Recognition of Endoribonuclease YbeY by an Antibody Fv

The target was endoribonuclease YbeY from a Tissierellia bacterium: MTIYYDGQDKLTPEQKDWIERALETVFRVEGLDQAGEVSISFMDDEAIRQLNLEYRQLDATTDVLSFPQLESLAEAKALDYLFLGDIVINLDQVARQAGEYGHSQARELSYLTVHSLYHLLGFDHLEDDDKQQMRQKEKVIMELLEEI

The starting design was an antibody Fv: VH: DVQLQESGPSLVKPSQTLSLTCSVTGDVNSDEPWSWIRKFPGNRLEYMGYVASDGYTYYNPSLKSRISITRDTSKNQYYLDLNSVTTEDTATYYCANMRLNYWGQGTLVTVSA VL: DIVLTQSPATLSVTPGNSVSLSCRASQSFGIKLHWYQQKSHESPRLLIKFAAILASGIPSRFSGSGSGTDFTLSINSVETEDFGMYFCQQYHGPGVTFGGGTKLEIK

In silico complex, binder last:
Amino acid sequence: MTIYYDGQDKLTPEQKDWIERALETVFRVEGLDQAGEVSISFMDDEAIRQLNLEYRQLDATTDVLSFPQLESLAEAKALDYLFLGDIVINLDQVARQAGEYGHSQARELSYLTVHSLYHLLGFDHLEDDDKQQMRQKEKVIMELLEEI
Amino acid sequence: DVQLQESGPSLVKPSQTLSLTCSVTGDVNSDEPWSWIRKFPGNRLEYMGYVASDGYTYYNPSLKSRISITRDTSKNQYYLDLNSVTTEDTATYYCANMRLNYWGQGTLVTVSA
Amino acid sequence: DIVLTQSPATLSVTPGNSVSLSCRASQSFGIKLHWYQQKSHESPRLLIKFAAILASGIPSRFSGSGSGTDFTLSINSVETEDFGMYFCQQYHGPGVTFGGGTKLEIK
Repeated sequence: MTIYYDGQDKLTPEQKDWIERALETVFRVEGLDQAGEVSISFMDDEAIRQLNLEYRQLDATTDVLSFPQLESLAEAKALDYLFLGDIVINLDQVARQAGEYGHSQARELSYLTVHSLYHLLGFDHLEDDDKQQMRQKEKVIMELLEEI
Repeated sequence: DVQLQESGPSLVKPSQTLSLTCSVTGDVNSDEPWSWIRKFPGNRLEYMGYVASDGYTYYNPSLKSRISITRDTSKNQYYLDLNSVTTEDTATYYCANMRLNYWGQGTLVTVSA
Repeated sequence: DIVLTQSPATLSVTPGNSVSLSCRASQSFGIKLHWYQQKSHESPRLLIKFAAILASGIPSRFSGSGSGTDFTLSINSVETEDFGMYFCQQYHGPGVTFGGGTKLEIK
């Protein structure tokens, strides 16, 4: 899996390592071994607000935006090459949330990466049952990352 | 900061192989993929392909049977080979990083008998 | 295949006036629609990323907008240094595609 980064120069080596481990762990757990591409961009409050307005018509900041190219995990498993789409992470929000909750920024980045990657694989949280399924998958990944 | 310099022949005969080198200096990110792009007479740009740090390559389908992009990580050099050239391959050739925010100066290659 | 169609092919403007350049995609795609400037004898320069975000060091007279298939680059109060070629570019599927370009020239 090739990761197409934009803005990674603002990350510490530890933060980048956790993001990459998060991606690897999700792929291993979901049985995805194909070659492919995913884009991860790191932005501040102002930049992500502009993007949210342009593509979602919401003039607001957010912690993450996800732009999938696939409809489902079943589709992903059927393809020889994966174009997953784009993840945009708000580093200002990561810093605020880490401080507020007493977690490392690496832990917060890992969670947002896992959350976004499941969105790229076609999971959502619009219905209560869908929310529970997605949260359970995220929990499994986060527990595996924390054992290291 | 990163600096890129293309080098190679400026004139190639039809049916031969066009071979170019991109030398990268400065604060090189060895994990970043590197690209080749060309600009034809008349100002049309064409993305040719890239090589990733693990050796994975993407090639433009229009060039797939003729193109090879390789790297030498120890020298920070990236290579373009384009086989069986015709006069339609006359262009200015650029190397660039994957994000296309660092570009070389470009080298004009003319294919002529 | 994504086709990016830029219009007009040539745009003549008097310095101090404002212009808009169009880029239309053959189908909707992801978020990676970027704008480049190329002056004579220079390499392309990134102006706008993600349709609307100014690249580092780019003057605020440049702006971008659009979503779906229709994208616009705007230049408020064109300066003499702004004349040259403008390309839109996107990354979708197995590669990068460029528009055919718009030449911005002095009227």

All structures and binding outcomes here were computed, and none was measured. Numbering runs sequentially along each chain and follows no antibody scheme.

The Fv lay across the target's strands and an adjoining helix. Its heavy chain met target Tyr4, Glu37 and Tyr81, while its light chain covered target Met43, Tyr55, Phe67 and Phe83 and formed a salt bridge with Asp6. Each variant was made from the working design, the best so far, and its replacements were carried forward only where stated.

1. Heavy-chain p.Arg99Ile and light-chain p.Lys49His and p.Pro94Leu changed residues touching target Tyr4, Asp6 and Phe83, respectively. The variant was predicted to reduce binding. It could not be placed reliably on the target, so loss of the Asp6 salt bridge was only a possible cause.

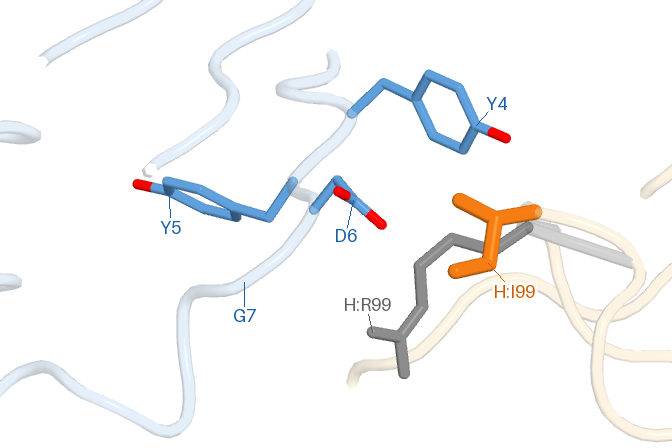
Heavy-chain p.Arg99Ile is overlaid on the earlier pose near target Tyr4 and Asp6, with the old side chain gray, the new orange and the target blue. The close-ups each come from a single predicted structure, whose polar contacts are dashed; some don't hold up in repeat predictions, and the text doesn't count them.

2. Heavy-chain p.Asn29Asp and p.Arg99His came with light-chain p.Ala52Val. The arginine had rested on target Tyr4, while the asparagine had grazed Gln8 and the alanine Gln50 and Glu54. This binder was predicted to engage far more tightly and became the working design. The histidine hydrogen-bonded to the target Tyr5 backbone, the valine nestled against target Gln50, Leu51 and Glu54, and heavy-chain Asp54 gained a hydrogen bond to target Tyr81. Fuller helix packing and new polar contacts may both have helped.

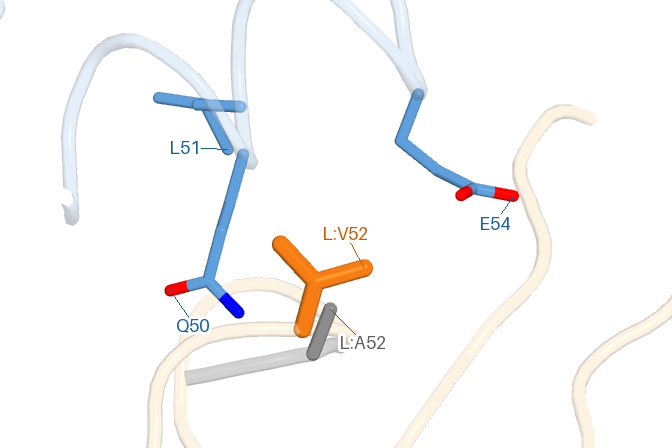
Light-chain p.Ala52Val is shown with target Gln50, Leu51 and Glu54.

3. Heavy-chain p.Ser53Asn, near target Thr2, joined light-chain p.Lys49Arg and p.Gly93Ser, at residues bonded to target Asp6 and Gln69. With these in place, modelled binding was worse. Both bonds survived, and the new serine reached target Glu37 and Phe83, but light-chain Phe50 slipped off target Ser41. The added bulk may have disturbed neighbouring packing.

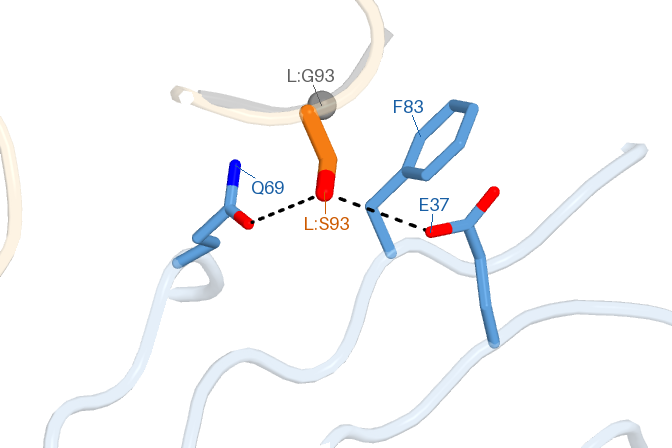
Light-chain p.Gly93Ser is shown with target Glu37, Gln69 and Phe83.

4. Heavy-chain p.Ser53Asp, near target Thr2, accompanied light-chain p.Ile53Arg and p.His92Asn. The isoleucine had touched target Ala47 and Gln50, and the histidine Gln69. Predicted affinity was essentially unchanged. The arginine formed a salt bridge with target Asp6, perhaps offset by thinner contact with Gln69 and a lost hydrogen bond to Tyr55.

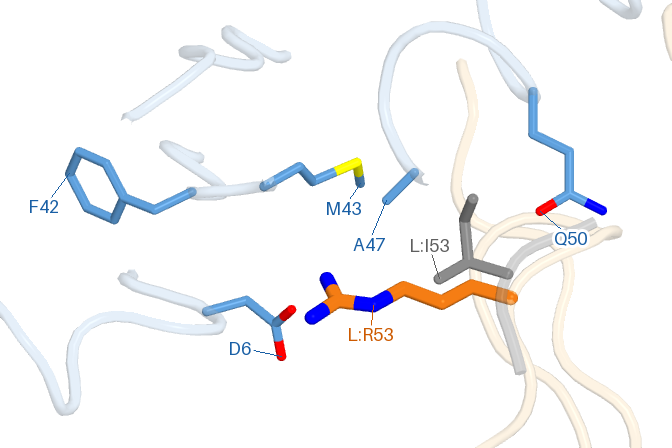
Light-chain p.Ile53Arg is shown with target Asp6, Met43, Ala47 and Gln50.

5. Heavy-chain p.Tyr50Leu and p.His99Tyr altered residues that had brushed target Glu37 and Phe83 and bonded to the Tyr5 backbone, respectively; light-chain p.His92Gln lay against target Gln69. Modelling suggested that binding would be severely compromised. The leucine made no lasting contact, and the new tyrosine leaned on target Asp6 without the backbone bond. That loss, with heavy-chain Asp54 leaving target Tyr81, probably contributed.

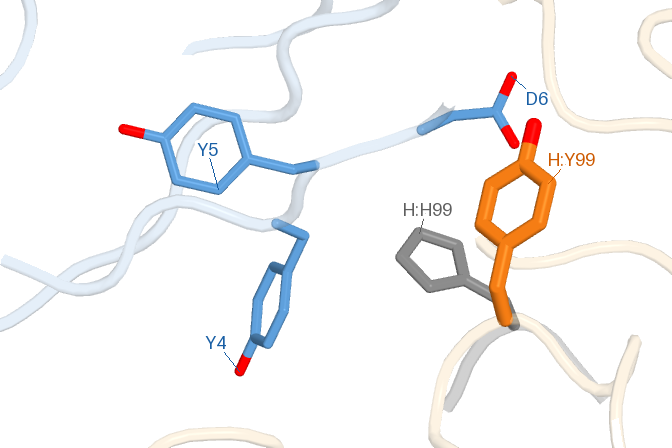
Heavy-chain p.His99Tyr is shown with target Tyr4, Tyr5 and Asp6.

6. Heavy-chain p.Asp31Asn and p.Met98His replaced an aspartate skimming target Thr2 and Tyr4 and a methionine by then lacking stable contact. Computed binding strength was higher, and this variant became the working design. The asparagine settled against target Thr2 and the histidine against Tyr4, while light-chain Ile53 reached target Leu51. Engaging two underused positions plausibly helped, although their contributions were not separated.

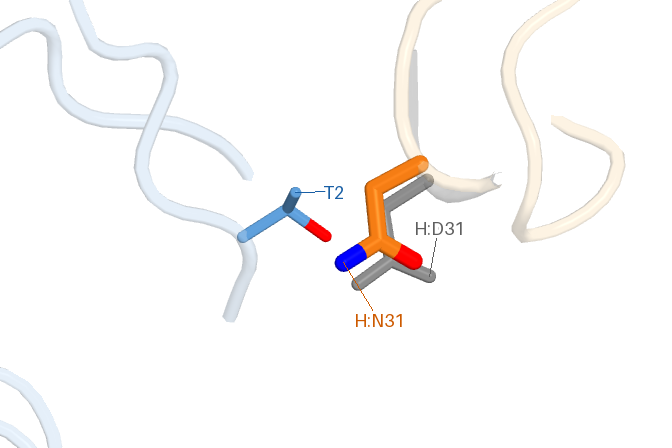
Heavy-chain p.Asp31Asn is shown with target Thr2.

7. Light-chain p.Phe50Tyr, p.Ile53Val and p.Pro94Met changed residues covering, respectively, target Ser41 and Met43; Met43, Ala47, Gln50 and Leu51; and Phe83. The variant was predicted to reduce binding greatly. The tyrosine hydrogen-bonded to target Ser41, but the valine missed Gln50 and Leu51 and the methionine left Phe83. Lost packing seemingly outweighed the new bond.

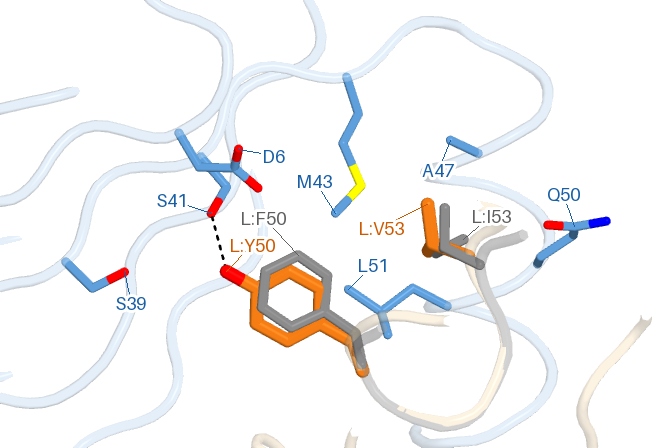
Light-chain p.Phe50Tyr and p.Ile53Val are shown with target Ser41, Met43, Gln50 and Leu51.

8. Heavy-chain p.Ala52Asn, at the edge of target Tyr4, was paired with light-chain p.Ile53Val, against the target helix. This binder was expected to engage less tightly. The asparagine hydrogen-bonded to target Tyr81 while heavy-chain Asp54 let go, and the valine again fell short of target Gln50 and Leu51. Either change might have been costly.

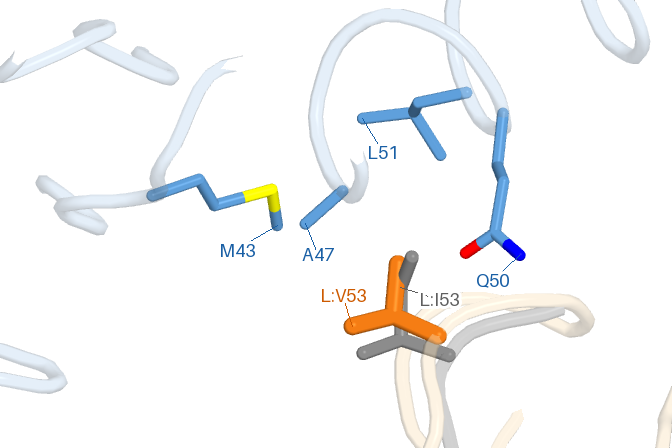
Light-chain p.Ile53Val is shown with target Met43, Ala47, Gln50 and Leu51.

9. Heavy-chain p.Pro33Met came with light-chain p.Ala51Val and p.Pro94Met. The prolines had rested on target Tyr4 and Phe83, and the alanine had grazed Tyr55. With these in place, modelled binding was far worse. Target Tyr4 stayed covered and the valine met Tyr55, but contacts with Tyr81 and Phe83 eroded. Removing rigid prolines may have loosened the loops.

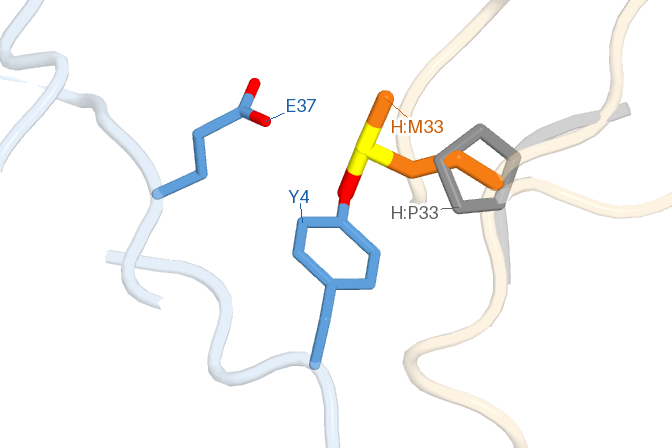
Heavy-chain p.Pro33Met is shown with target Tyr4 and Glu37.

10. Heavy-chain p.Tyr50Arg, near target Glu37 and Phe83, joined light-chain p.His92Arg and p.Gly93Phe, both at contacts with target Gln69. Predicted affinity was reduced. The heavy-chain arginine formed a salt bridge with target Glu37, and the phenylalanine spread across the target's strands. Heavy-chain Asp54 lost target Tyr81, however, suggesting that the larger side chains were accommodated at a price.

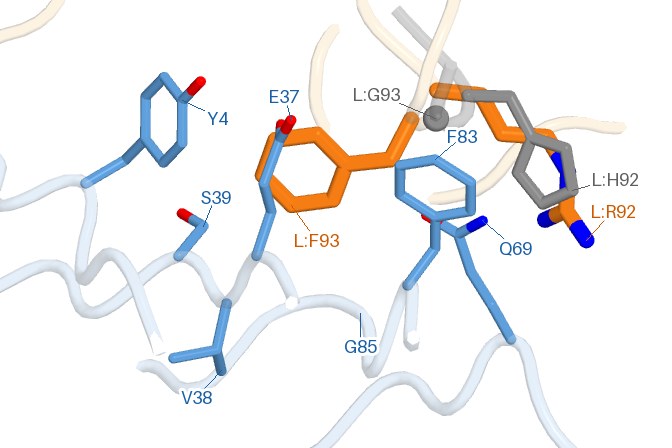
Light-chain p.Gly93Phe and p.His92Arg are shown with target Tyr4, Glu37, Gln69 and Phe83.

11. Light-chain p.Gly30Ile and p.Lys32Leu replaced a glycine brushing target Tyr55 and a lysine that hydrogen-bonded to Ser39 and formed a salt bridge with Asp86. Modelling suggested that binding would be badly compromised. No dependable arrangement emerged. Leucine could supply neither polar interaction, but crowding at the former glycine was also possible.

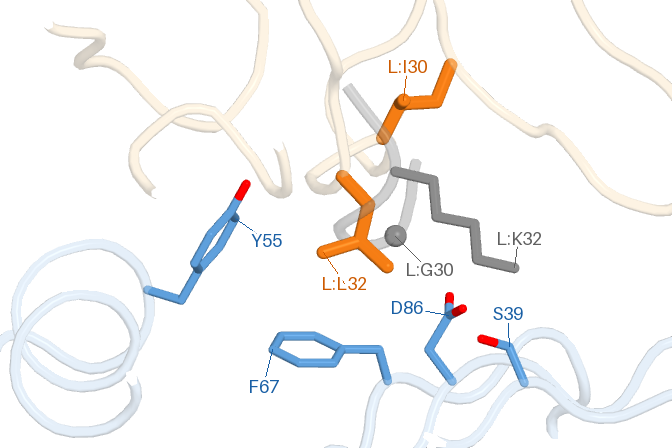
Light-chain p.Lys32Leu and p.Gly30Ile are shown with target Ser39, Tyr55 and Asp86.

12. Heavy-chain p.Tyr56Phe, against target Tyr81 and Phe83, accompanied light-chain p.Ile31Val, against target Tyr55, Phe67 and Asp86, and light-chain p.Ile53Val, against the helix. Computed binding strength was about level with the working design. The first two replacements preserved their contacts, and light-chain Val31 added target Leu51, possibly compensating for the shorter reach of light-chain Val53.

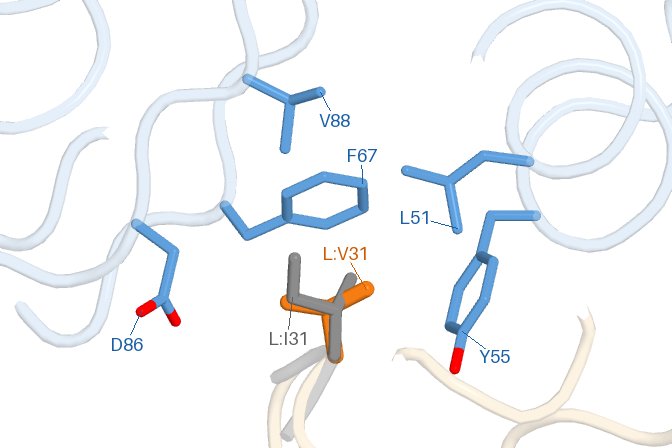
Light-chain p.Ile31Val is shown with target Leu51, Tyr55, Phe67 and Asp86.

13. Heavy-chain p.Asp29Glu, near target Gln8, was combined with light-chain p.Gly93Asp, where the backbone had bonded to target Gln69. The variant was predicted to reduce binding sharply. The glutamate formed a salt bridge with target Lys16 and the new aspartate touched Phe83, but hydrogen bonds to Gln69 and Tyr81 vanished. A carboxylate near target Glu37 may also have been repelled.

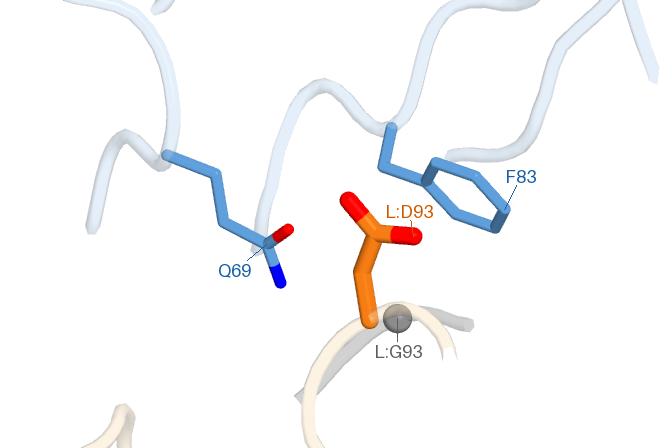
Light-chain p.Gly93Asp is shown with target Gln69 and Phe83.

14. Heavy-chain p.Tyr56Arg came with light-chain p.Ile31Leu and p.Pro94Phe. The tyrosine and proline had together covered target Tyr81 and Phe83, and the isoleucine Tyr55, Phe67 and Asp86. This binder was expected to engage far less tightly. The phenylalanine reached target Tyr81 and Phe83, but the arginine exchanged Phe83 for Ala35, and the leucine lost Asp86 and the backbone bond to Tyr55. Shape probably mattered as well as hydrophobicity.

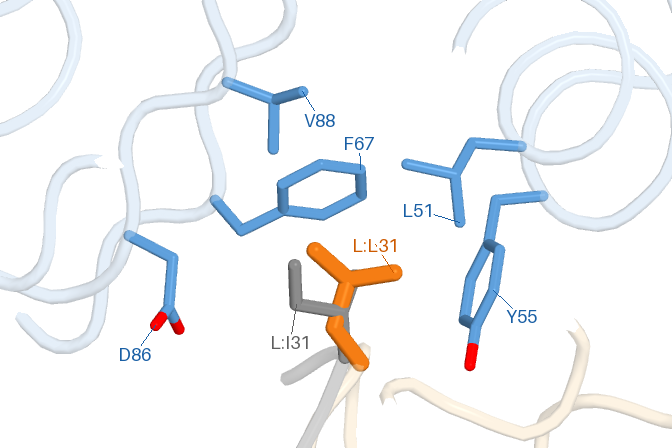
Light-chain p.Ile31Leu is shown with target Tyr55, Phe67 and Asp86.

15. Heavy-chain p.Tyr56Phe, against target Tyr81 and Phe83, was paired with light-chain p.His92Arg, against target Gln69. With these in place, modelled binding was about the same. Both kept their partners, and the arginine added a hydrogen bond to the Gln69 backbone. The tyrosine hydroxyl appeared dispensable while the ring remained.

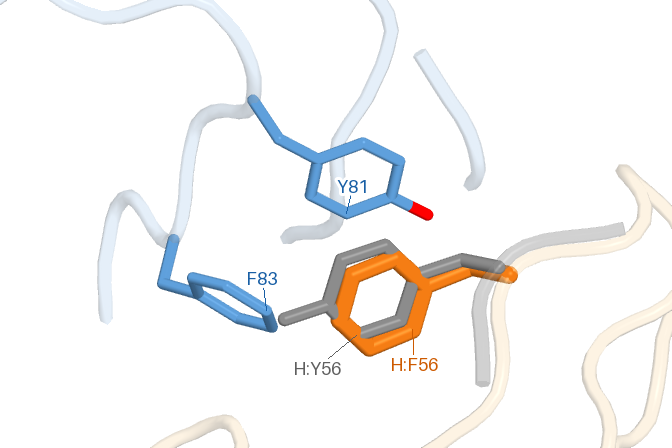
Heavy-chain p.Tyr56Phe is shown with target Tyr81 and Phe83.

16. Light-chain p.Lys49Ser and p.Phe50Tyr changed the salt-bridge partner of target Asp6 and the ring over target Ser41 and Met43. Modelling suggested that binding would be heavily compromised. The complex was too uncertain to reveal contacts. Serine lacked the complementary charge, though the added tyrosine hydroxyl could also have interfered.

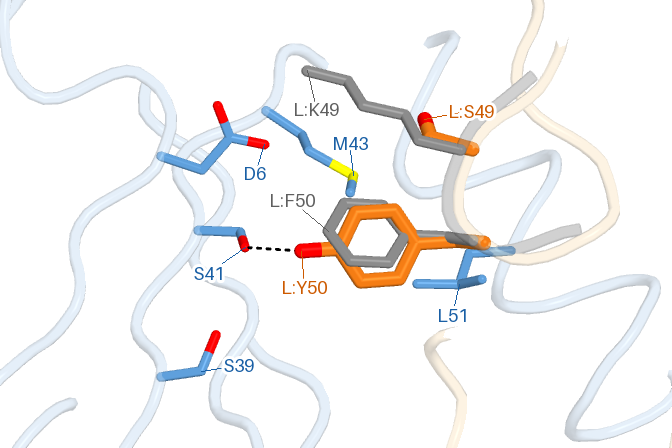
Light-chain p.Phe50Tyr and p.Lys49Ser are shown with target Asp6, Ser41 and Met43.

17. Heavy-chain p.Asp29Glu, near target Gln8, accompanied light-chain p.Gly93Ser, at the backbone bond to target Gln69. Computed binding strength was lower. That bond persisted and new ones reached target Gln8 and Glu37, but light-chain Lys32 and Tyr91 lost packing against target Asp86 and Glu37. Serine fared less badly than aspartate in the otherwise identical variant 13, perhaps because it added bulk without charge.

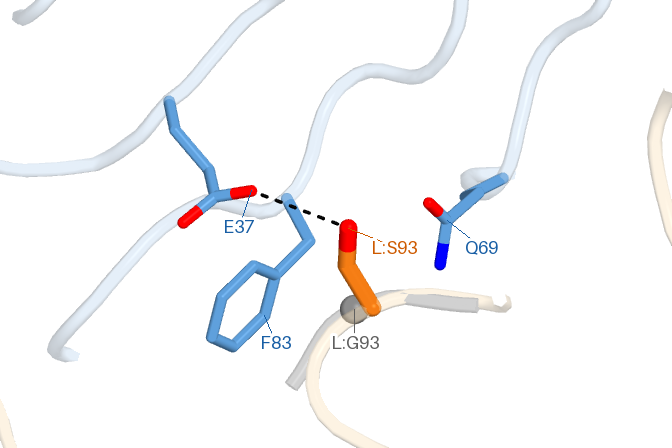
Light-chain p.Gly93Ser is shown with target Glu37, Gln69 and Phe83.

The best design overall was variant 6, predicted to bind far better than the start through a confidently modelled interface. It carried heavy-chain p.Asn29Asp, p.Asp31Asn, p.Met98His and p.Arg99His, and light-chain p.Ala52Val.

Its sequence was: VH: DVQLQESGPSLVKPSQTLSLTCSVTGDVDSNEPWSWIRKFPGNRLEYMGYVASDGYTYYNPSLKSRISITRDTSKNQYYLDLNSVTTEDTATYYCANHHLNYWGQGTLVTVSA VL: DIVLTQSPATLSVTPGNSVSLSCRASQSFGIKLHWYQQKSHESPRLLIKFAVILASGIPSRFSGSGSGTDFTLSINSVETEDFGMYFCQQYHGPGVTFGGGTKLEIK

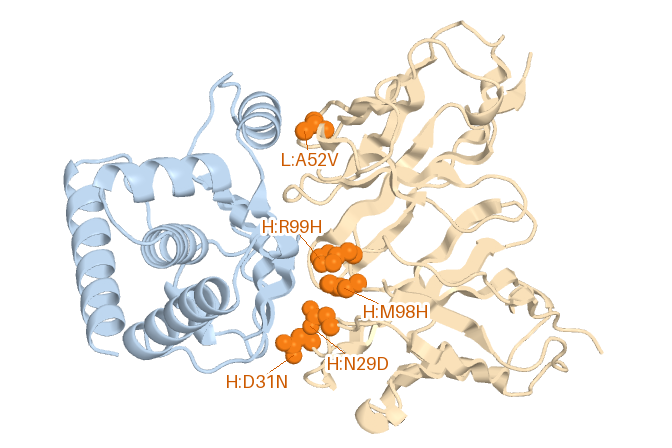
The final complex is shown with the target pale blue, the binder pale orange and the side chains differing from the start as orange spheres.

In the light chain, the predictions favored Lys32 and Lys49 opposite target Asp86 and Asp6, with nonpolar Ile31, Phe50, Val52 and Ile53 covering the target's helix and neighbouring strands, and Tyr91 bonding to target Glu37. In the heavy chain, they favored polar Asn31, His98 and His99 along target Thr2, Tyr4 and Tyr5, an aromatic ring at position 56 over target Tyr81 and Phe83, and Asp54 bonded to target Tyr81. Every variant that lost this last bond was predicted to bind worse.

The predictions disfavored replacing light-chain Gly93 or Pro94, altering either lysine, or adding a hydroxyl to light-chain Phe50, although each was tried only alongside other replacements. Overall, they favored modest additions at underused positions over new contacts gained at the expense of established ones.